User: A glycine, with no side chain to cover it, lies in a target helix among hydrophobic and acidic neighbors. The site belongs to an ABC transporter ATP-binding protein from Nitrososphaerota.

The target sequence is MDIPKVHYIVLLGFLEILDDLGGKSDVAGIASKQGLELDDLLPILESGEMLDLIQVTAGDVSITEQGHLFIVASPKVQKKMLRDIVINLDTFKKLVDLIKRSEKGRISKDEVLEFVSNQDVATQSPDGDSSNEFDWIVEWGRQALILNYDANEESISIRQR

The starting minibinder is MEISEEIFKLMEKMVEEVMNQGKMIDMADILDFIEEVAPDSNLLKFLKRVFMVFITKILRKKR

Predicted structure:
Amino acid sequence: MDIPKVHYIVLLGFLEILDDLGGKSDVAGIASKQGLELDDLLPILESGEMLDLIQVTAGDVSITEQGHLFIVASPKVQKKMLRDIVINLDTFKKLVDLIKRSEKGRISKDEVLEFVSNQDVATQSPDGDSSNEFDWIVEWGRQALILNYDANEESISIRQR
Amino acid sequence: MEISEEIFKLMEKMVEEVMNQGKMIDMADILDFIEEVAPDSNLLKFLKRVFMVFITKILRKKR
Repeated sequence: MDIPKVHYIVLLGFLEILDDLGGKSDVAGIASKQGLELDDLLPILESGEMLDLIQVTAGDVSITEQGHLFIVASPKVQKKMLRDIVINLDTFKKLVDLIKRSEKGRISKDEVLEFVSNQDVATQSPDGDSSNEFDWIVEWGRQALILNYDANEESISIRQR
Repeated sequence: MEISEEIFKLMEKMVEEVMNQGKMIDMADILDFIEEVAPDSNLLKFLKRVFMVFITKILRKKR
């Protein structure tokens, strides 16, 4: 299941740090310089690779060509690029399709969690806390201008362009 | 631009309050806020770096 599990602003800040270092750097060196642990960077690295904004090779991380175009873009262009990236993730393709097929054009948190459960049974948490996946879906769907979230109903719908 | 220790502590407290309320949406609002108040590209880049570090450290504390 393709969902970035890092806050978007954290990934953006990491890309800026990496760009300042010349676009390629040692991961452990970045962690040390920022006063962070290596484990703190893992979600950032995984998400950056998922979105094709960075590439991790043998303890080094580098900005991809797409990642460089992304970080030098204006905020408005950057959001448009983000929308194109996120809407093409398999999870979001299927989720958008599910919402469009719904009777009201809107699905609840429980329906999203059921969708998540059906997508990847092998990674089902023993704690039953797939609610984290809902939160990440809402974050990335909103940041990419794909989804609207209604906090009172805890439901999502497609954002109009 | 060098941000004083006092300003860093204030920003960290704001992020902690947002995360302690358990509202993922408020993190998106932080990005919208800094993009609104810092249209200058250098300041915006700086704020993104600062928030990256603050948020990452707060998440570590919750572990």

How do they fit together?

Reply: Every structure and binding outcome here comes from computed models of the complex, not from measurement. The binder's third helix crosses target Gly13, Val10 and Ile17, with basic side chains reaching target Glu16, Asp20 and Asp40. Its second helix meets target His7, Tyr8, Ile9 and Leu12.

User: What does R49K do in the binder's third helix?

Reply: It is computed to be favorable, and this variant becomes the working design. Like the arginine, binder Lys49 rests against target Glu16 and Ile17 and forms a salt bridge with Asp20, so the local contacts don't explain the gain. Elsewhere, binder Val53 reaches target Gln34 and binder Arg60 pairs with target Glu37, while binder Ile25 leaves target Arg142.

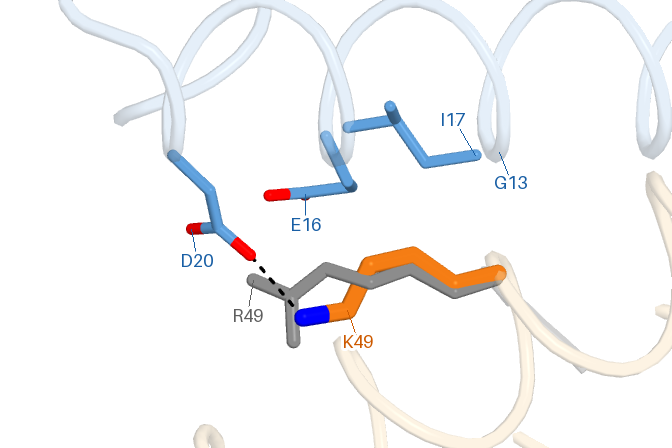
R49K, with the old side chain in gray, the new one in orange, and target Gly13, Glu16, Ile17 and Asp20 in blue. The close-ups each come from a single predicted structure, whose polar contacts are dashed; the text goes by what most predictions agree on, which may be fewer bonds.

User: What about R60A, farther along that helix?

Reply: The calculation is indifferent, so the working design keeps arginine. Binder Arg60 has salt bridges to target Glu37 and Asp40, whereas alanine only grazes Asp40. Those pairings may add little because water competes for exposed charges.

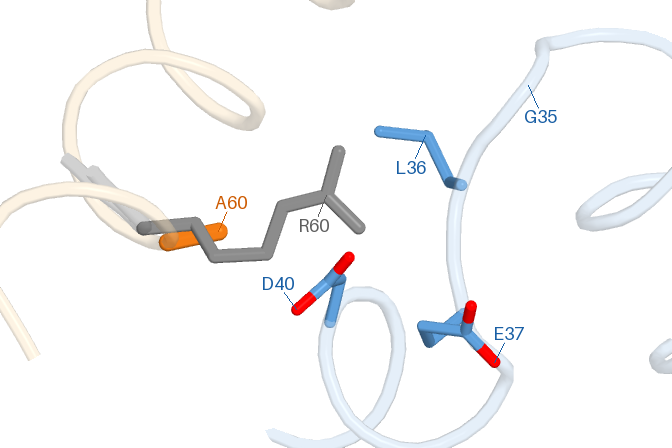
R60A beside target Leu36, Glu37 and Asp40.

User: And M52A, in the middle of the helix?

Reply: It performs about the same in silico and is not kept. Binder Met52 spreads over target Val10, Gly13, Phe14, Ile17 and Leu36, while alanine reaches only Val10 and Gly13. The contacts don't explain why losing so much packing is tolerated.

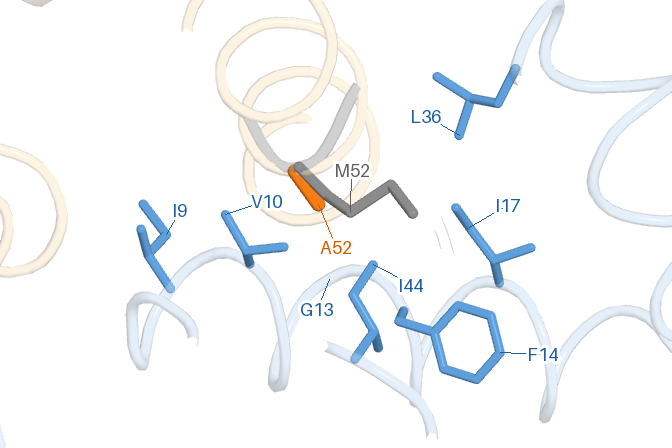
M52A facing target Val10, Gly13, Phe14, Ile17 and Leu36.

User: How does L31V fare in the second helix?

Reply: This variant is a better predicted binder, and L31V joins R49K in the working design. Valine keeps leucine's contacts with target Tyr8, Ile9 and Leu12. Binder Glu35 now meets target Pro75, and binder Lys48 gains a salt bridge to target Glu16. The shorter hydrophobic side chain may let the helices settle more snugly against the target.

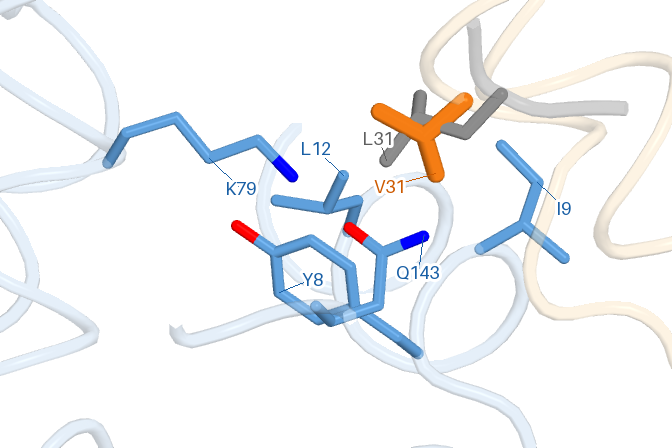
L31V near target Tyr8, Ile9 and Leu12.

User: What happens with M24V/L59I/R60Y?

Reply: It underperforms the working design in silico. Binder Met24, in a loop, lies against target His7, and binder Leu59 brushes the same residue; neither replacement holds a consistent contact. Binder Tyr60 gives up arginine's hydrogen bond to the target Gly35 backbone and its salt bridge to Asp40, merely skimming target Val6, His7 and Trp136. Binder Ala28 does gain target Gln143. No single substitution can be blamed.

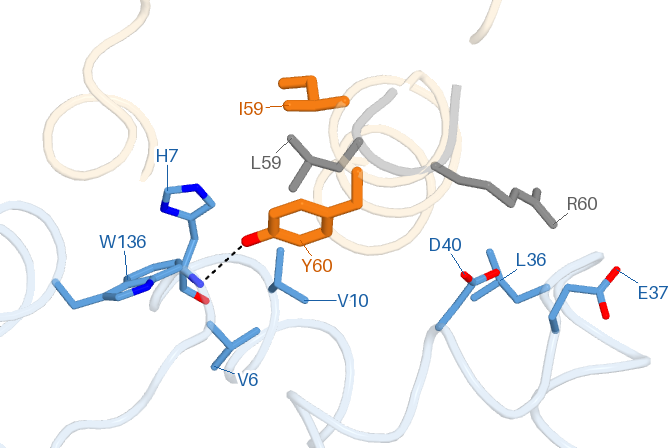
R60Y and L59I with target Val6, His7, Asp40 and Trp136.

User: And R63M, at the binder's C-terminus?

Reply: It is disfavored by the calculation. Binder Arg63 forms a salt bridge with target Asp40, and methionine finds no lasting partner. A positive charge on this tail plausibly suits the acidic surface nearby, and the arginine stays.

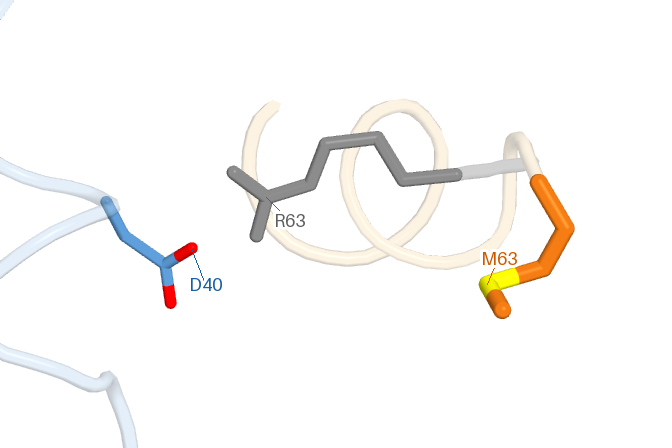
R63M beside target Asp40.

User: What comes of I34W/K49I/R60L?

Reply: It is a far poorer predicted binder and is dropped. In the working design, binder Ile34 grazes target Ile9, while binder Lys49 and Arg60 pair with target Asp20 and Asp40, respectively. The variant cannot be placed reliably, so its contacts are unknown. Added bulk and lost positive charge could both contribute.

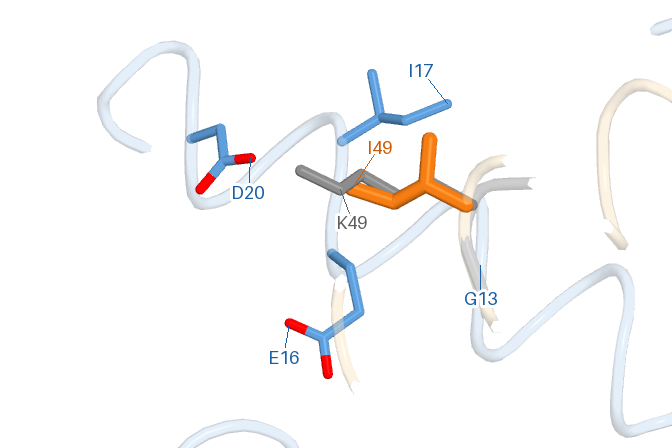
The K49I substitution with target Glu16, Ile17 and Asp20.

User: What does V31Q do?

Reply: It is computed to be strongly unfavorable, so valine stays. Binder Gln31 retains target Tyr8 but loses Ile9 and Leu12, and binder Glu35 parts from target Pro75. A polar amide probably suits this hydrophobic patch poorly, since it must shed water with little chance of hydrogen bonding in return.

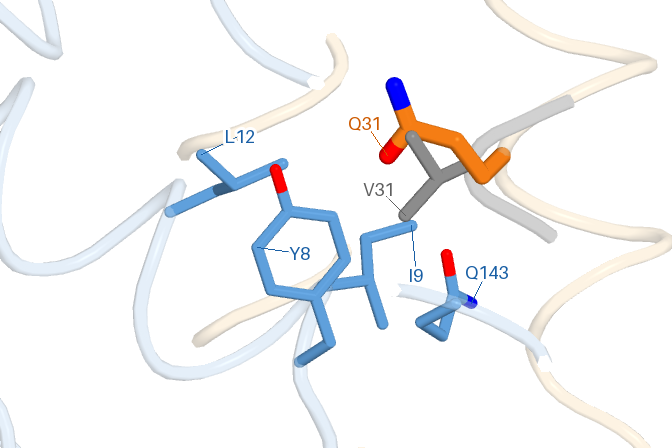
V31Q among target Tyr8, Ile9, Leu12 and Gln143.

User: How about K49D?

Reply: The variant is far inferior by the score, and lysine is retained. Binder Lys49 lies along target Glu16 and Ile17 and pairs with Asp20; with aspartate, no dependable binding arrangement emerges. Because arginine and lysine are both accommodated here, the likely trouble is a negative charge facing the target's carboxylates.

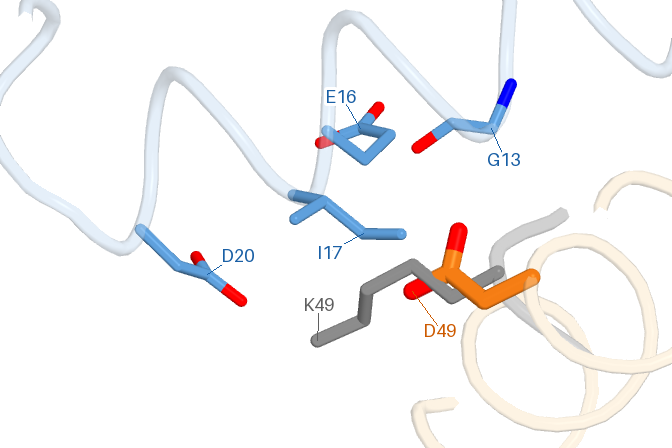
The K49D variant laid onto the earlier design's pose, near target Glu16, Ile17 and Asp20.

User: And M27F/V31K/D32E, all in the second helix?

Reply: The combination is heavily disfavored by the calculation and set aside. Binder Phe27 keeps target His7 and adds Ile9, while binder Glu32 loses aspartate's faint contact with target Lys79. Binder Lys31 touches target Tyr8 and Leu12, but loses Ile9 and brings its charge close to target Lys79. Repulsion there is a reasonable suspect, consistent with V31Q in suggesting a nonpolar position, though the lysine is not tested alone.

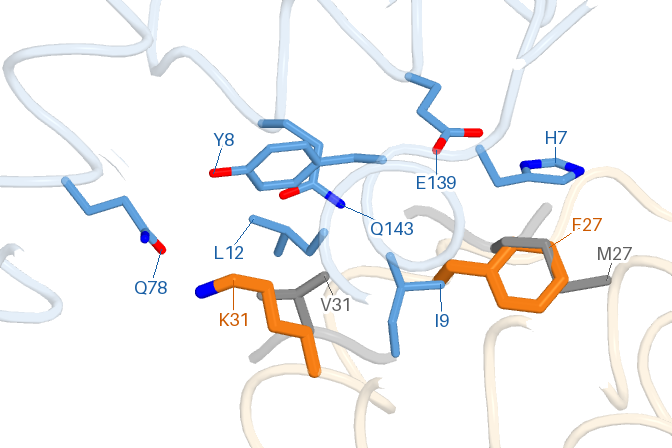
V31K and M27F with target His7, Tyr8, Ile9 and Leu12.

User: What is the effect of D29I in the same helix?

Reply: It gives a poorer predicted binder, so aspartate remains. Binder Asp29 lightly touches target Gln143, whereas isoleucine has no stable contact, and neighboring binder Ile30 loses target Ile9. The acid may suit nearby target Arg142, but that is an inference.

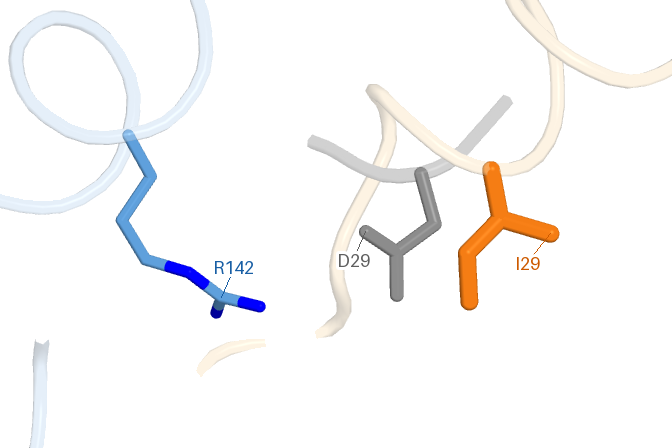
D29I beside target Arg142.

User: Back in the third helix, what about K45L?

Reply: It underperforms by a wide margin in silico and is not adopted. Binder Lys45 rests against target Glu16, and with leucine the binder's placement becomes uncertain. Lysine may complement this acidic edge of the site, although that modest contact hardly accounts for so large an effect.

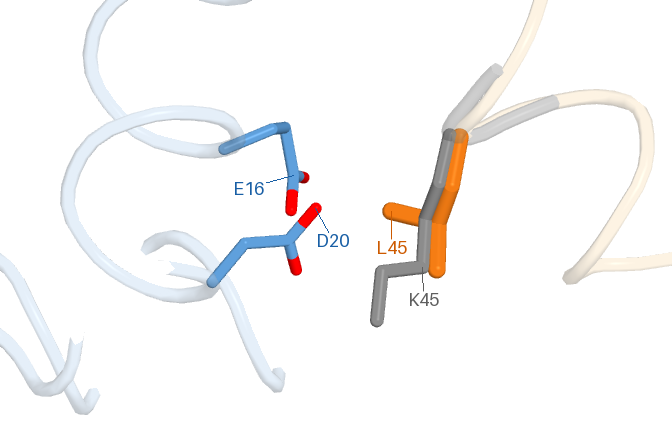
K45L near target Glu16 and Asp20.

User: And E35Q/K45L/F51Y?

Reply: This variant is also far inferior to the working design by the score. Beforehand, binder Glu35, Lys45 and Phe51 meet target Pro75, Glu16 and Ile9, respectively; afterward, the model offers no trustworthy arrangement. K45L alone produces such a drop, so little can be learned about its companions.

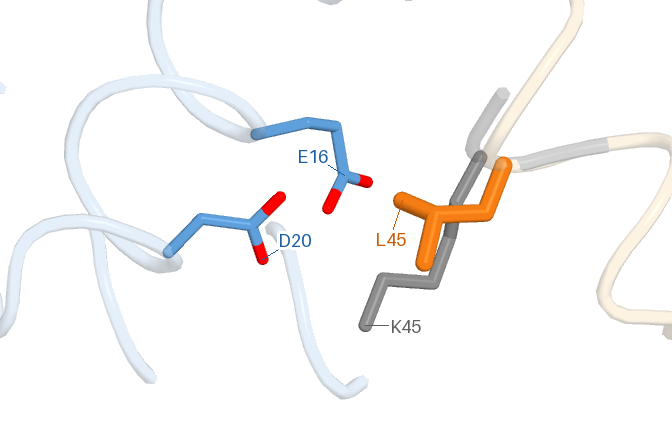
K45L from the combined variant, with target Glu16 and Asp20.

User: What does F51L do on its own?

Reply: It is computed to be roughly neutral, and phenylalanine stays. Either side chain contacts target Ile9, suggesting that an aromatic ring is unnecessary. Elsewhere, binder Ile25 gains a backbone hydrogen bond to target Arg142 and binder Val31 reaches target Gln143, while binder Ile30 loses target Ile9.

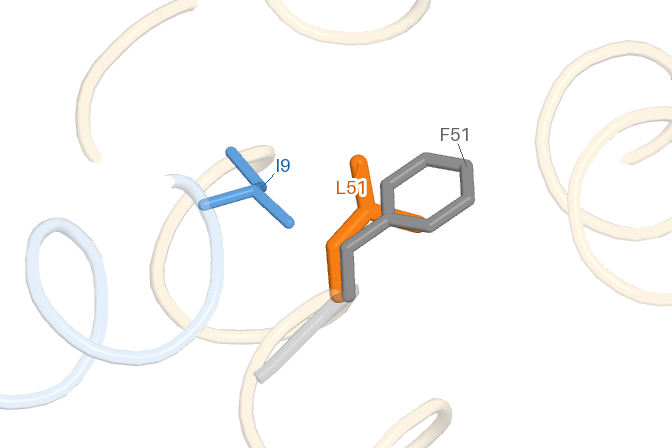
F51L next to target Ile9.

User: How does T56H fare?

Reply: It is a much poorer predicted binder and is not kept. Binder His56 retains threonine's contacts with target Leu36 and Asp40, adds Val10, and hydrogen bonds to the Asp40 backbone. However, binder Ile30 loses target Ile9 and binder Lys57 loses target Leu36. The polar ring may fit at its neighbors' expense; extra local contacts need not improve the whole interface.

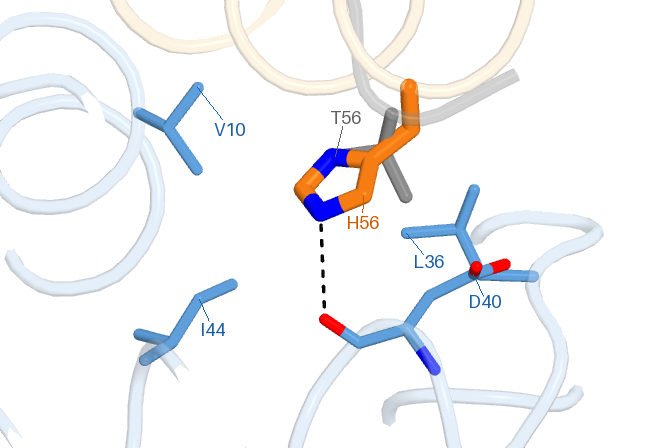
T56H among target Val10, Leu36, Asp40 and Ile44.

User: What about K48F?

Reply: The calculation strongly disfavors it, leaving the working design unchanged. Binder Lys48 runs along target Ile9 and Leu12 and forms a salt bridge with Glu16. Phenylalanine keeps the hydrophobic contacts but loses Glu16, and the binder shifts. Binder Ile30, Val31 and Glu35 separate from target Ile9, Leu12 and Pro75, respectively, suggesting that the bulky ring displaces the second helix.

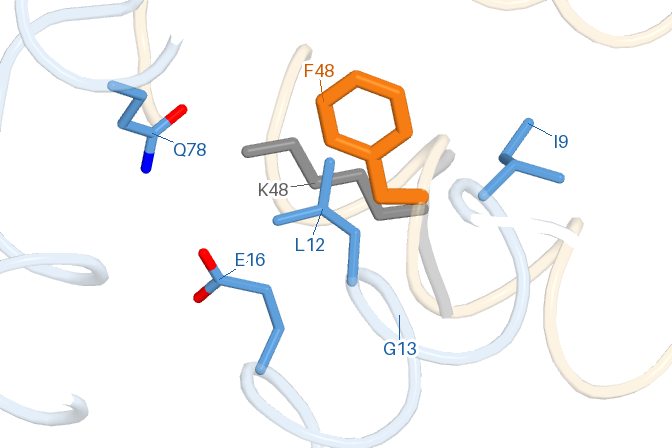
K48F facing target Ile9, Leu12 and Glu16.

User: And K48H/T56I/L59E?

Reply: It outperforms the working design in silico, and all three substitutions are carried forward. Binder His48 keeps target Ile9 and Leu12 without the Glu16 salt bridge, so that bridge is dispensable in this setting. Binder Ile56 retains target Leu36 and Asp40 and adds Val10, while binder Glu59, like leucine, only brushes target His7.

Elsewhere, binder Met19 gains target His7, and binder Ala28 gains target Arg142 and Gln143. Binder Ile30, Val31 and Met52 lose target Ile9, Leu12 and Leu36, respectively. Isoleucine plausibly suits its hydrophobic neighbors, but the credit belongs to the combination.

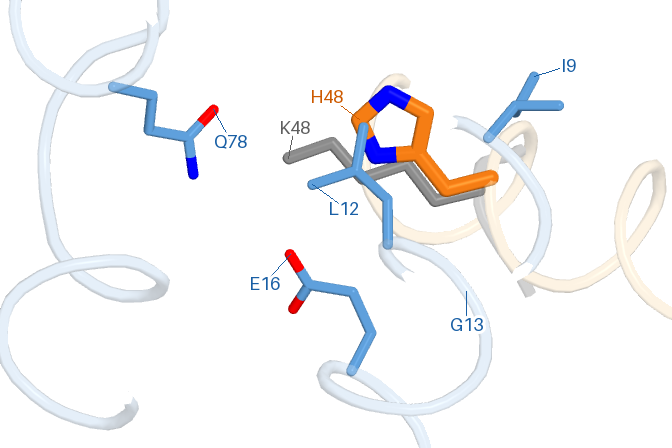
K48H near target Ile9, Leu12, Gly13 and Glu16.

User: Which design comes out best overall?

Reply: The one carrying L31V/K48H/R49K/T56I/L59E, a far better predicted binder than the start, with a confidently modelled interface.

Its sequence is MEISEEIFKLMEKMVEEVMNQGKMIDMADIVDFIEEVAPDSNLLKFLHKVFMVFIIKIERKKR

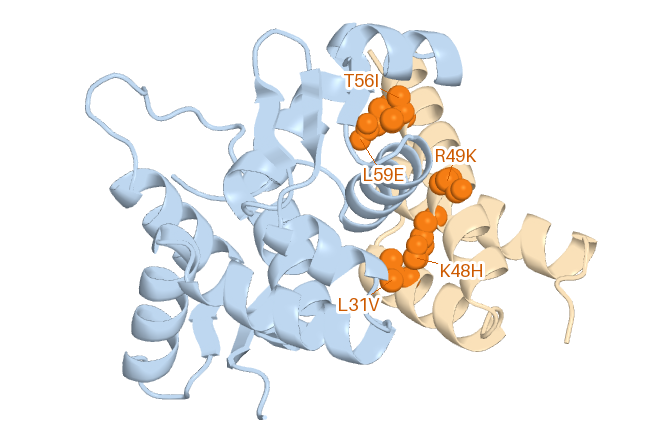
The whole final complex, with the target in pale blue, the binder in pale orange, and side chains that differ from the start as orange spheres.

User: What does this target want from a binder?

Reply: The predictions favor a hydrophobic center bordered by complementary charges. At the center, they favor a compact nonpolar side chain such as valine at binder position 31, against target Ile9. Binder Met52, Ile55 and Ile56 cover target Val10, and binder His48 meets target Ile9 and Leu12, although His48 and Ile56 are supported only together with Glu59. There is some latitude, since binder position 51 accepts leucine and position 52 accepts alanine.

Around that center, they favor lysines at binder positions 45 and 49, facing target Glu16 and Asp20, and aspartate at binder position 29, which joins binder Asp26 in pairing with target Arg142 in the final model. Arginine is preferred to methionine at binder position 63, whereas binder Arg60 appears replaceable by alanine despite its salt bridge.

The predictions argue against glutamine, and probably lysine, at binder position 31, leucine at 45, an acid at 49, isoleucine at 29, phenylalanine at 48 and histidine at 56.